# Fitting a nanobody to a Burkholderia cupin

The site on this cupin domain-containing protein from Burkholderia mixes aromatic and aliphatic side chains with amides, charged groups and exposed backbone. A binder has to cover the greasy parts without leaving polar groups buried and unpaired. Every structure and binding outcome here comes from computation, and none has been measured.

Target: MNGKIVTGSIHHANNFKPLTVEEGGWQTLKGNPATQVHDFVNNGTMWCALSTWEACAIRETINNYSSIQVLEGDLTITHGDEVIELTAGGLAFFTPGMEVVFEVKTHMREVFTVFGEFNA

Starting nanobody: QVQLVESGGGVVQPGRSLRLSCAASGSLDRLSIMGWYRQAPGKQRELVASIDSGGDYINYADSVKGRFTISRDNSKNTMYLQMNSLKPEDTAVYYCYAVRLGPSGIVSPKVYRYWGQGTQVTVSS

The two are predicted to dock like this:
Amino acid sequence: MNGKIVTGSIHHANNFKPLTVEEGGWQTLKGNPATQVHDFVNNGTMWCALSTWEACAIRETINNYSSIQVLEGDLTITHGDEVIELTAGGLAFFTPGMEVVFEVKTHMREVFTVFGEFNA
Amino acid sequence: QVQLVESGGGVVQPGRSLRLSCAASGSLDRLSIMGWYRQAPGKQRELVASIDSGGDYINYADSVKGRFTISRDNSKNTMYLQMNSLKPEDTAVYYCYAVRLGPSGIVSPKVYRYWGQGTQVTVSS
């Protein structure tokens, strides 16, 4: 039912699902990008999940309003001339149309939220 | 890859009920939304009902609220639409659909949509 409070924990450690290359959509710049994901909410307008990444670099186009918080490891974000480095506790927010390079030097665990109209 | 197959359509009199089923096969552990669209002759497809993987977020078109109930049985990989108090305006081809979200990057989603072939529902006196 609409209006239910859904909760989760950034400390959640189980039920992560790997994504294969055919399920991802990034442009690889370095390494072999691989992620595992645990969804908290995935309801056609909001996707909120934990994800982990191994060392890699990717380019992606941001198509939705979104946020991330780095929970562990490192993330470097390049947008135009801006280069931003985040570690645990770092937050970043994105708007549609941004082209961004992400680099994970060691590994990264994050919680992300994306808003959209995914229900056709 | 996901394949969707509908069943349960048919011809019924106004006021009667039908139950549509959508059997899904393939990689189903990433489906975020399943649902039903319908298309009447000469009209655009319209959303009828949708349900998320946990069953927590359910949406209905205004025209079917209180009459139709969507449900999902993940153990059978099947979604259902119980259609009660059917009206002639419910006549349409009903399509099962599913949505899978994958990352197209660290924060960007990629939306994959899958459609069944449709099943005819005809409500006539």
């Amino acid at each position: 039912m609409n209006g239910k409070i859904v909760t989760g924990s950034i400390h959640h450690a189980n039920n992560f699902k790997p994504l294969t290359v055919e399920e991802g959509g990034w442009q690889t710049l370095k390494g072999n990008p691989a992620t595992q994901v645990h969804d908290f909410v995935n309801n056609g307008t909001m996707w909120c999940a934990l994800s982990t990444w191994e060392a890699c670099a990717i380019r992606e186009t941001i198509n939705n309003y979104s946020s991330i918080q780095v929970l562990e490891g490192d993330l470097t974000i390049t947008h135009g001339d801006e280069v931003i480095e985040l570690t645990a506790g770092g937050l970043a927010f994105f708007t549609p149309g941004m082209e961004v390079v992400f680099e994970v030097k060691t590994h990264m665990r994050e919680v992300f939220t994306v808003f959209g109209e995914f229900n056709a | 890859q996901v394949q969707l197959v509908e069943s349960g359509g048919g011809v019924v009199q106004p006021g009667r009920s039908l139950r549509l089923s959508c059997a899904a096969s393939g990689s189903l552990d990433r489906l975020s939304i399943m649902g039903w669209y319908r298309q009447a002759p000469g009209k655009q497809r319209e959303l009828v009902a949708s349900i998320d993987s946990g069953g927590d977020y359910i949406n209905y078109a205004d025209s079917v609220k209180g009459r139709f109930t969507i449900s999902r049985d993940n153990s059978k990989n099947t979604m259902y639409l119980q259609m009660n108090s059917l009206k002639p305006e419910d006549t349409a081809v009903y399509y099962c659909y599913a949505v899978r979200l994958g990352p197209s990057g660290i924060v960007s989603p990629k939306v994959y949509r899958y459609w069944g072939q449709g099943t005819q529902v005809t409500v006539s006196s």

Numbering runs sequentially along each chain, without antibody conventions. All changes are in the nanobody, and each mutant is built on and compared with the best design so far.

## 1. V107F

V107F, in CDR3, is expected to hurt. It replaces a compact side chain with an aromatic ring, but neither the start nor the mutant docks convincingly, so contacts cannot tell us why.

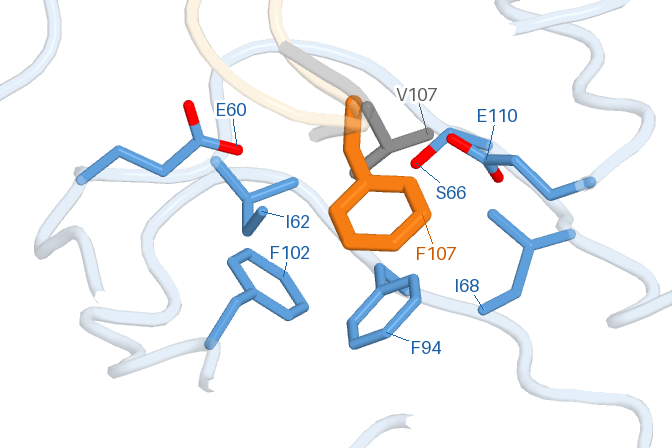
V107F near target I68, F94 and F102, with the old side chain gray, the new one orange and target residues blue. In every panel, a dashed line is a polar contact in that particular model; the text counts only contacts that most of the models share.

## 2. I33V

With I33V in CDR1, predicted affinity increases. A credible pose now emerges, with V33 against target N43 and N119. Shedding one carbon may let the loop sit closer, though there is no reliable earlier pose for comparison. We keep V33.

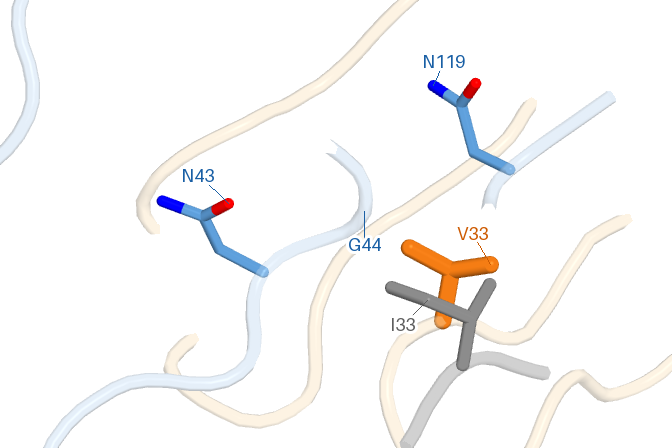
I33V with target N43, G44 and N119.

## 3. Y57F and S108A

Combining Y57F in CDR2 with S108A in CDR3 sharply decreases predicted affinity. Y57 lay against target N43, while S108 hydrogen-bonded to target E60 and the T61 backbone. Both changes delete a hydroxyl, and the pose becomes uncertain. Losing the serine's side-chain bonding is a plausible cause, but the two effects cannot be separated.

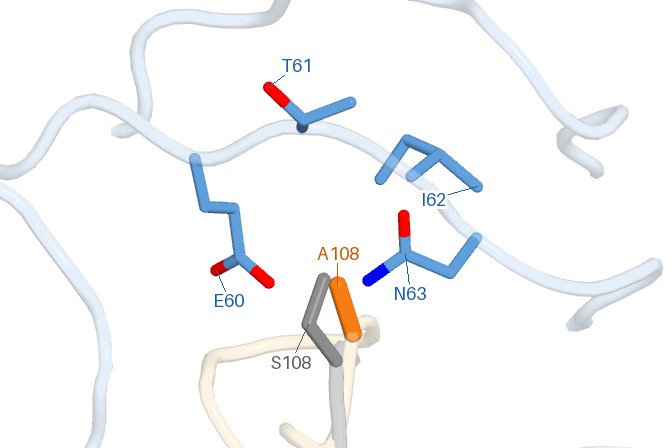
S108A beside target E60 and T61.

## 4. D29N and K110L

The modelled interface deteriorates badly with D29N in CDR1 and K110L in CDR3. D29 grazed target K17 and L19, and K110 grazed target E23. Each change removes a charge near an opposite one, which may be why no dependable pose remains, though either could be responsible.

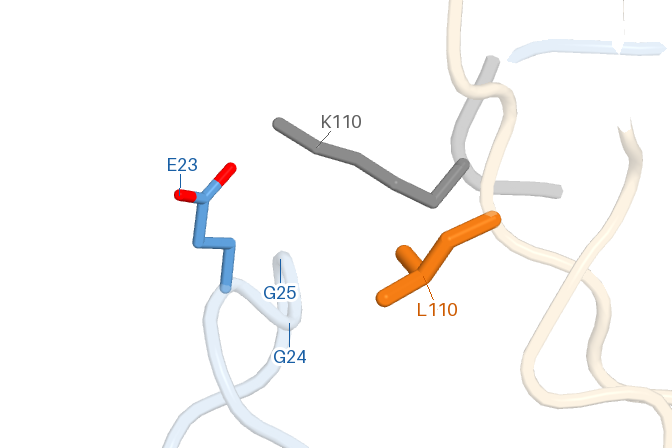
K110L laid onto the earlier pose, near target E23, G24 and G25.

## 5. D52H

D52H, in CDR2, is expected to hurt greatly. The aspartate rested against target N43, and with histidine the nanobody has no settled placement. A bulkier, mostly neutral ring may fit poorly beside that amide.

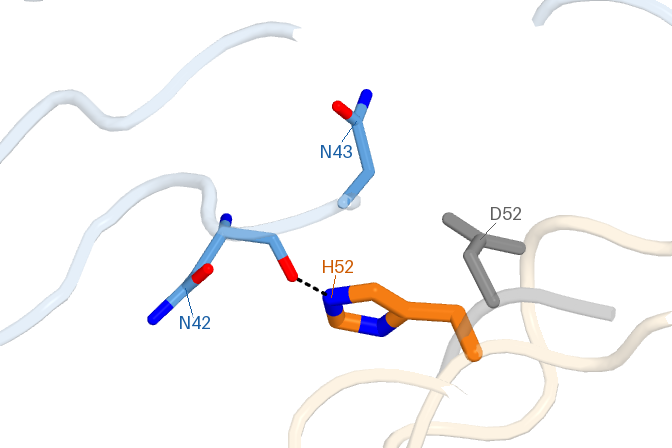
D52H next to target N42 and N43.

## 6. V99Y

Predicted affinity decreases steeply with V99Y in CDR3. Valine packed against target F118, and although tyrosine might seem a natural partner for that ring, the complex becomes uncertain. Perhaps the space cannot take a broad, rigid side chain.

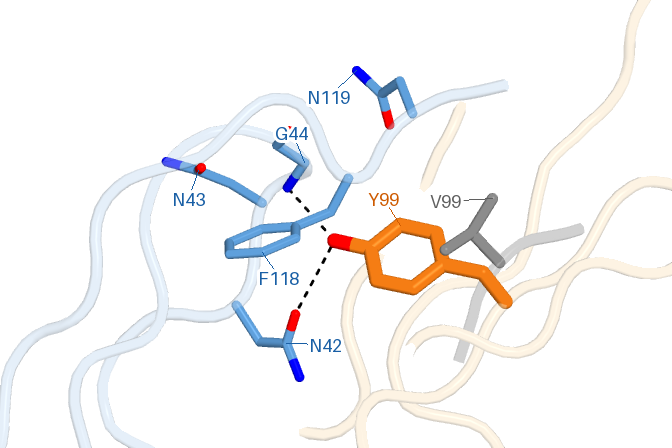
V99Y among target N43, F118 and N119.

## 7. R30D

R30D, in CDR1, makes the modelled interface deteriorate severely. Arginine lay along target L19 and W47; the mutant has no trustworthy pose. Aspartate reverses the charge and lacks the long aliphatic stem that probably suited these nonpolar neighbours.

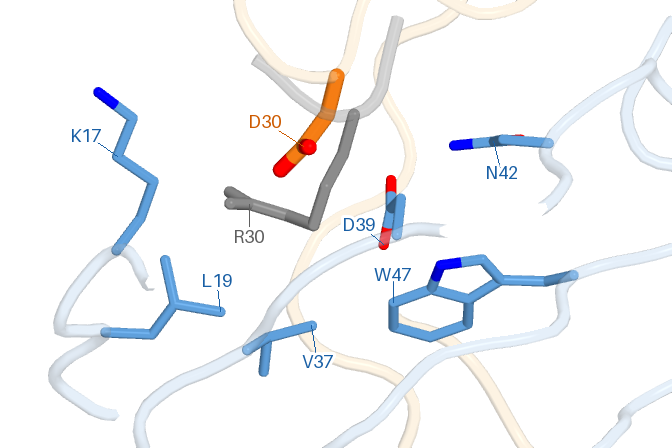
R30D laid onto the earlier pose, near target K17, L19 and W47.

## 8. D29S and Y57F

Together, D29S and Y57F are expected to hurt a great deal. D29's light touch on target K17 and L19 and Y57's packing on target N43 give way to an unresolved complex. Both positions have now changed in two unfavorable pairs, but neither has been tested alone.

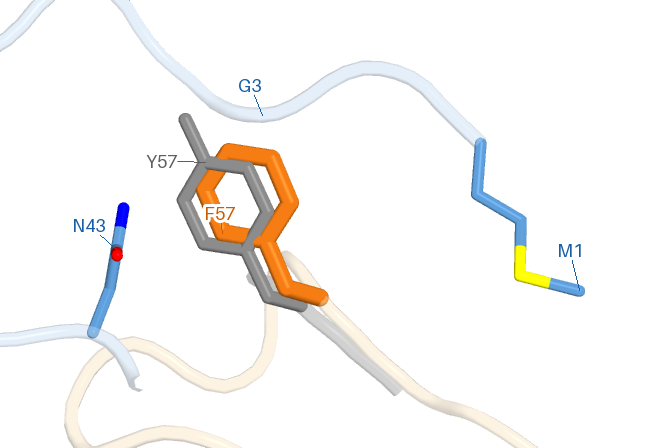
Y57F laid onto the earlier pose, near target M1, G3 and N43.

## 9. S32R

S32R in CDR1 brings a large decrease in predicted affinity. Serine nestled against target N42, hydrogen-bonding to it and to the G44 backbone. Arginine is probably too long to reproduce those close bonds, and no convincing pose survives.

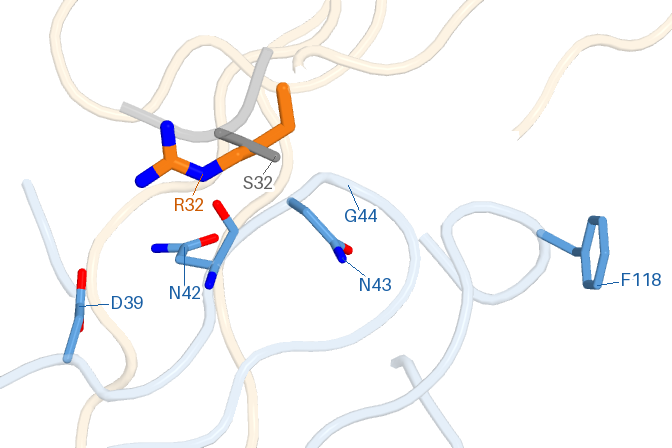
S32R with target N42, N43 and G44.

## 10. S104I

The modelled interface deteriorates markedly on making S104I in CDR3. Serine only brushed target G24, G25 and W26, yet with isoleucine the docking becomes unreliable. Light contact need not mean spare room: a branched side chain may crowd the target or strain its own loop.

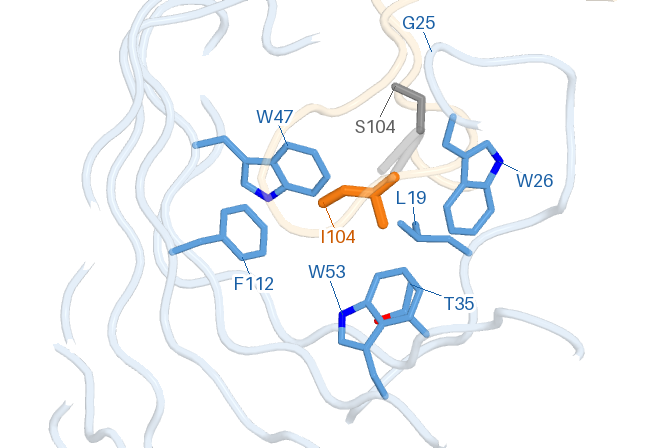
S104I near target G25, W26 and W47.

## 11. L101Y and S104T

Pairing L101Y with S104T, both in CDR3, is expected to hurt severely. L101 packed on target W47 and F118, and S104 skimmed the target's G24 to W26 stretch. Both replacements add bulk, and either could account for the loss of a clear pose.

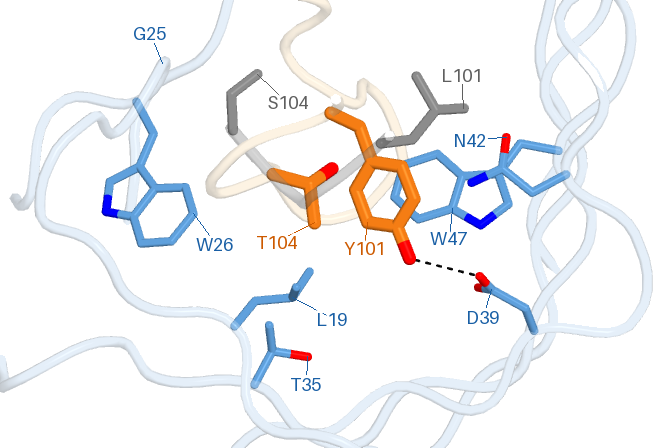
L101Y and S104T with target G25, W26, N42 and W47.

## 12. P109Q

With P109Q in CDR3, predicted affinity decreases drastically. Proline sat against target W47, V114 and F118, whereas the mutant finds no secure placement. Glutamine likely costs both a nonpolar fit and the backbone restraint that shapes the loop.

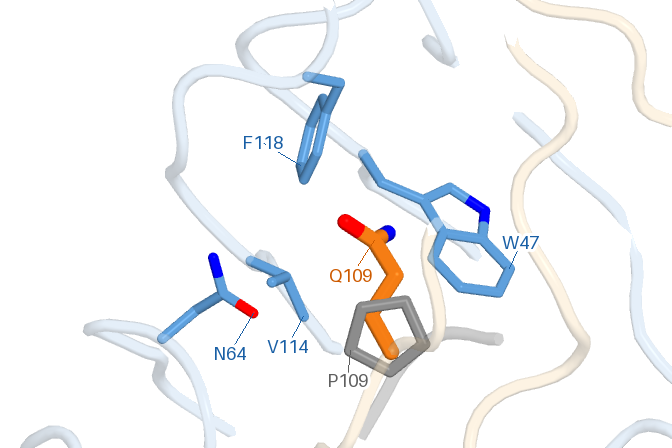
P109Q among target W47, V114 and F118.

## 13. L101M

L101M is expected to hurt. Methionine still packs on target W47 and F118, and the nanobody even gains a salt bridge from R100 to target E23 and packing from P103 to target W47. The contacts do not explain the decline; leucine's branched shape may simply fit better.

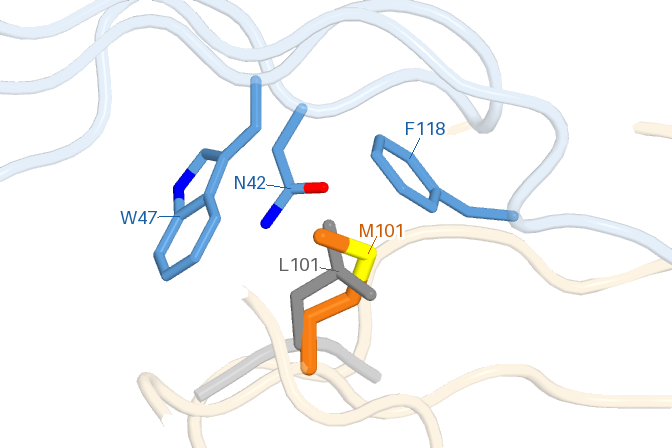
L101M with target N42, W47 and F118.

## 14. V99M and S104G

The modelled interface improves with V99M and S104G. M99 keeps the packing on target F118, while G104 lightly touches target G25, W26 and E60 in place of G24, G25 and W26. Elsewhere, nanobody D56 leaves target K4, and R113 loses its hydrogen bond to the target's A120 backbone.

Methionine may adapt where tyrosine could not, and glycine may ease the turn, but neither can be credited alone. Both changes join V33 in the best design so far.

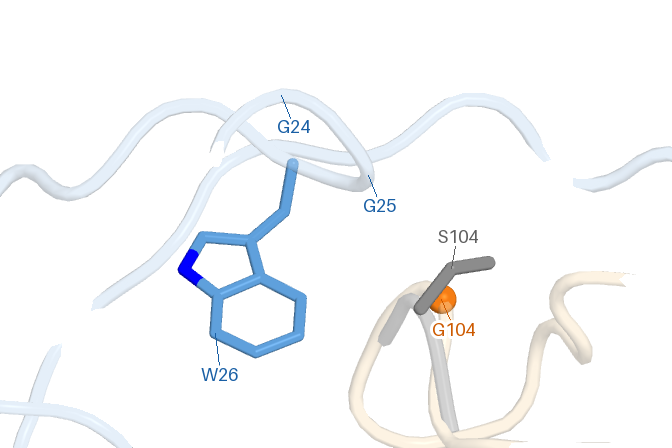
S104G beside target G24, G25 and W26.

## 15. D52N and L101P

Predicted affinity decreases heavily when D52N accompanies L101P. D52 contacted target N43 and L101 contacted target W47 and F118; now the pose is indeterminate. One change removes a charge, and the other shortens a side chain and constrains the backbone, so the cause is ambiguous.

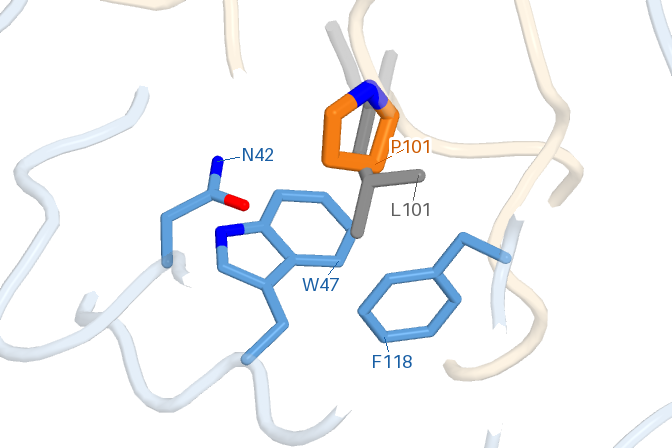
L101P, from the double mutant, with target N42, W47 and F118.

## 16. L101P

L101P alone is expected to hurt greatly. Proline probably cannot match leucine's reach to target W47 and F118 and may distort CDR3, leaving no reliable pose. This change is enough to explain the previous mutant, so the effect of D52N remains unknown.

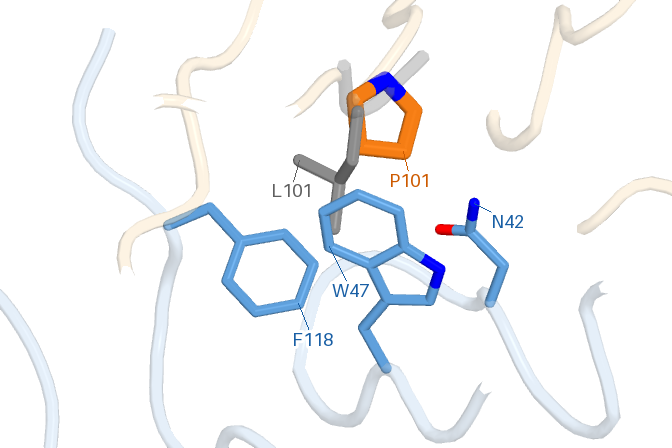
L101P alone, near target N42, W47 and F118.

## 17. G102V

G102V in CDR3 increases predicted affinity. Glycine hardly reached target W47, whereas valine packs against target L19, plausibly covering exposed hydrophobic surface. Nanobody D56 gains contact with target V6, L101 with target N42, and Y97 hydrogen-bonds to target N119, while nanobody V111 leaves target F118. The benefit may therefore include a wider resettling. We keep V102.

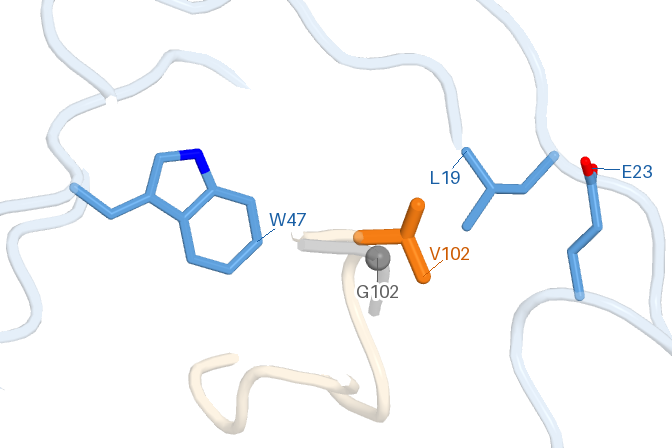
G102V with target L19, E23 and W47.

## The resulting design

The best design overall carries I33V, V99M, G102V and S104G. Its predicted binding is far better than the start's, and its interface is modelled with confidence.

Final nanobody: QVQLVESGGGVVQPGRSLRLSCAASGSLDRLSVMGWYRQAPGKQRELVASIDSGGDYINYADSVKGRFTISRDNSKNTMYLQMNSLKPEDTAVYYCYAMRLVPGGIVSPKVYRYWGQGTQVTVSS

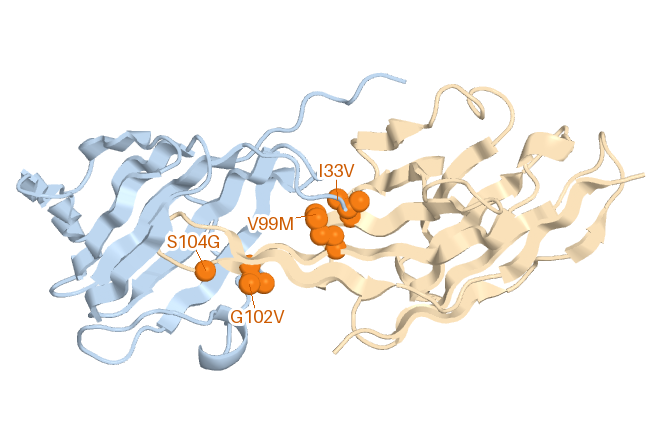
The final complex, with the target pale blue, the nanobody pale orange and side chains that differ from the start as orange spheres.

## What this target wants

The predictions favor a CDR3 that lays well-fitted nonpolar side chains across the target's hydrophobic surface. Nanobody M99, L101 and P109 meet target F118, with L101, P103 and P109 on W47, and V102 on L19. Nanobody I106 packs among target W53, I58, L75, F102 and M108, and V107 against I68, F94 and F102. The backbone of nanobody residues 106 to 108 hydrogen-bonds to target E60.

Around this core, the models favor compact, matched partners: nanobody S32 bonding to target N42, V33 and D52 against N43, and S108 bonding to E60 and T61. Salt bridges join nanobody D29 to target K17 and R100 to E23, while nanobody Y97 and R113 hydrogen-bond to the target's C-terminal residues. Several of these roles, including those of I106 and S108, were never tested in isolation.

The predictions argue against aromatic rings at nanobody positions 52, 99 and probably 107, arginine at 32, aspartate at 30, isoleucine at 104 and glutamine at 109. They prefer leucine at 101 to methionine or proline. Added bulk is favored selectively, as with valine at 102, where it finds a hydrophobic partner.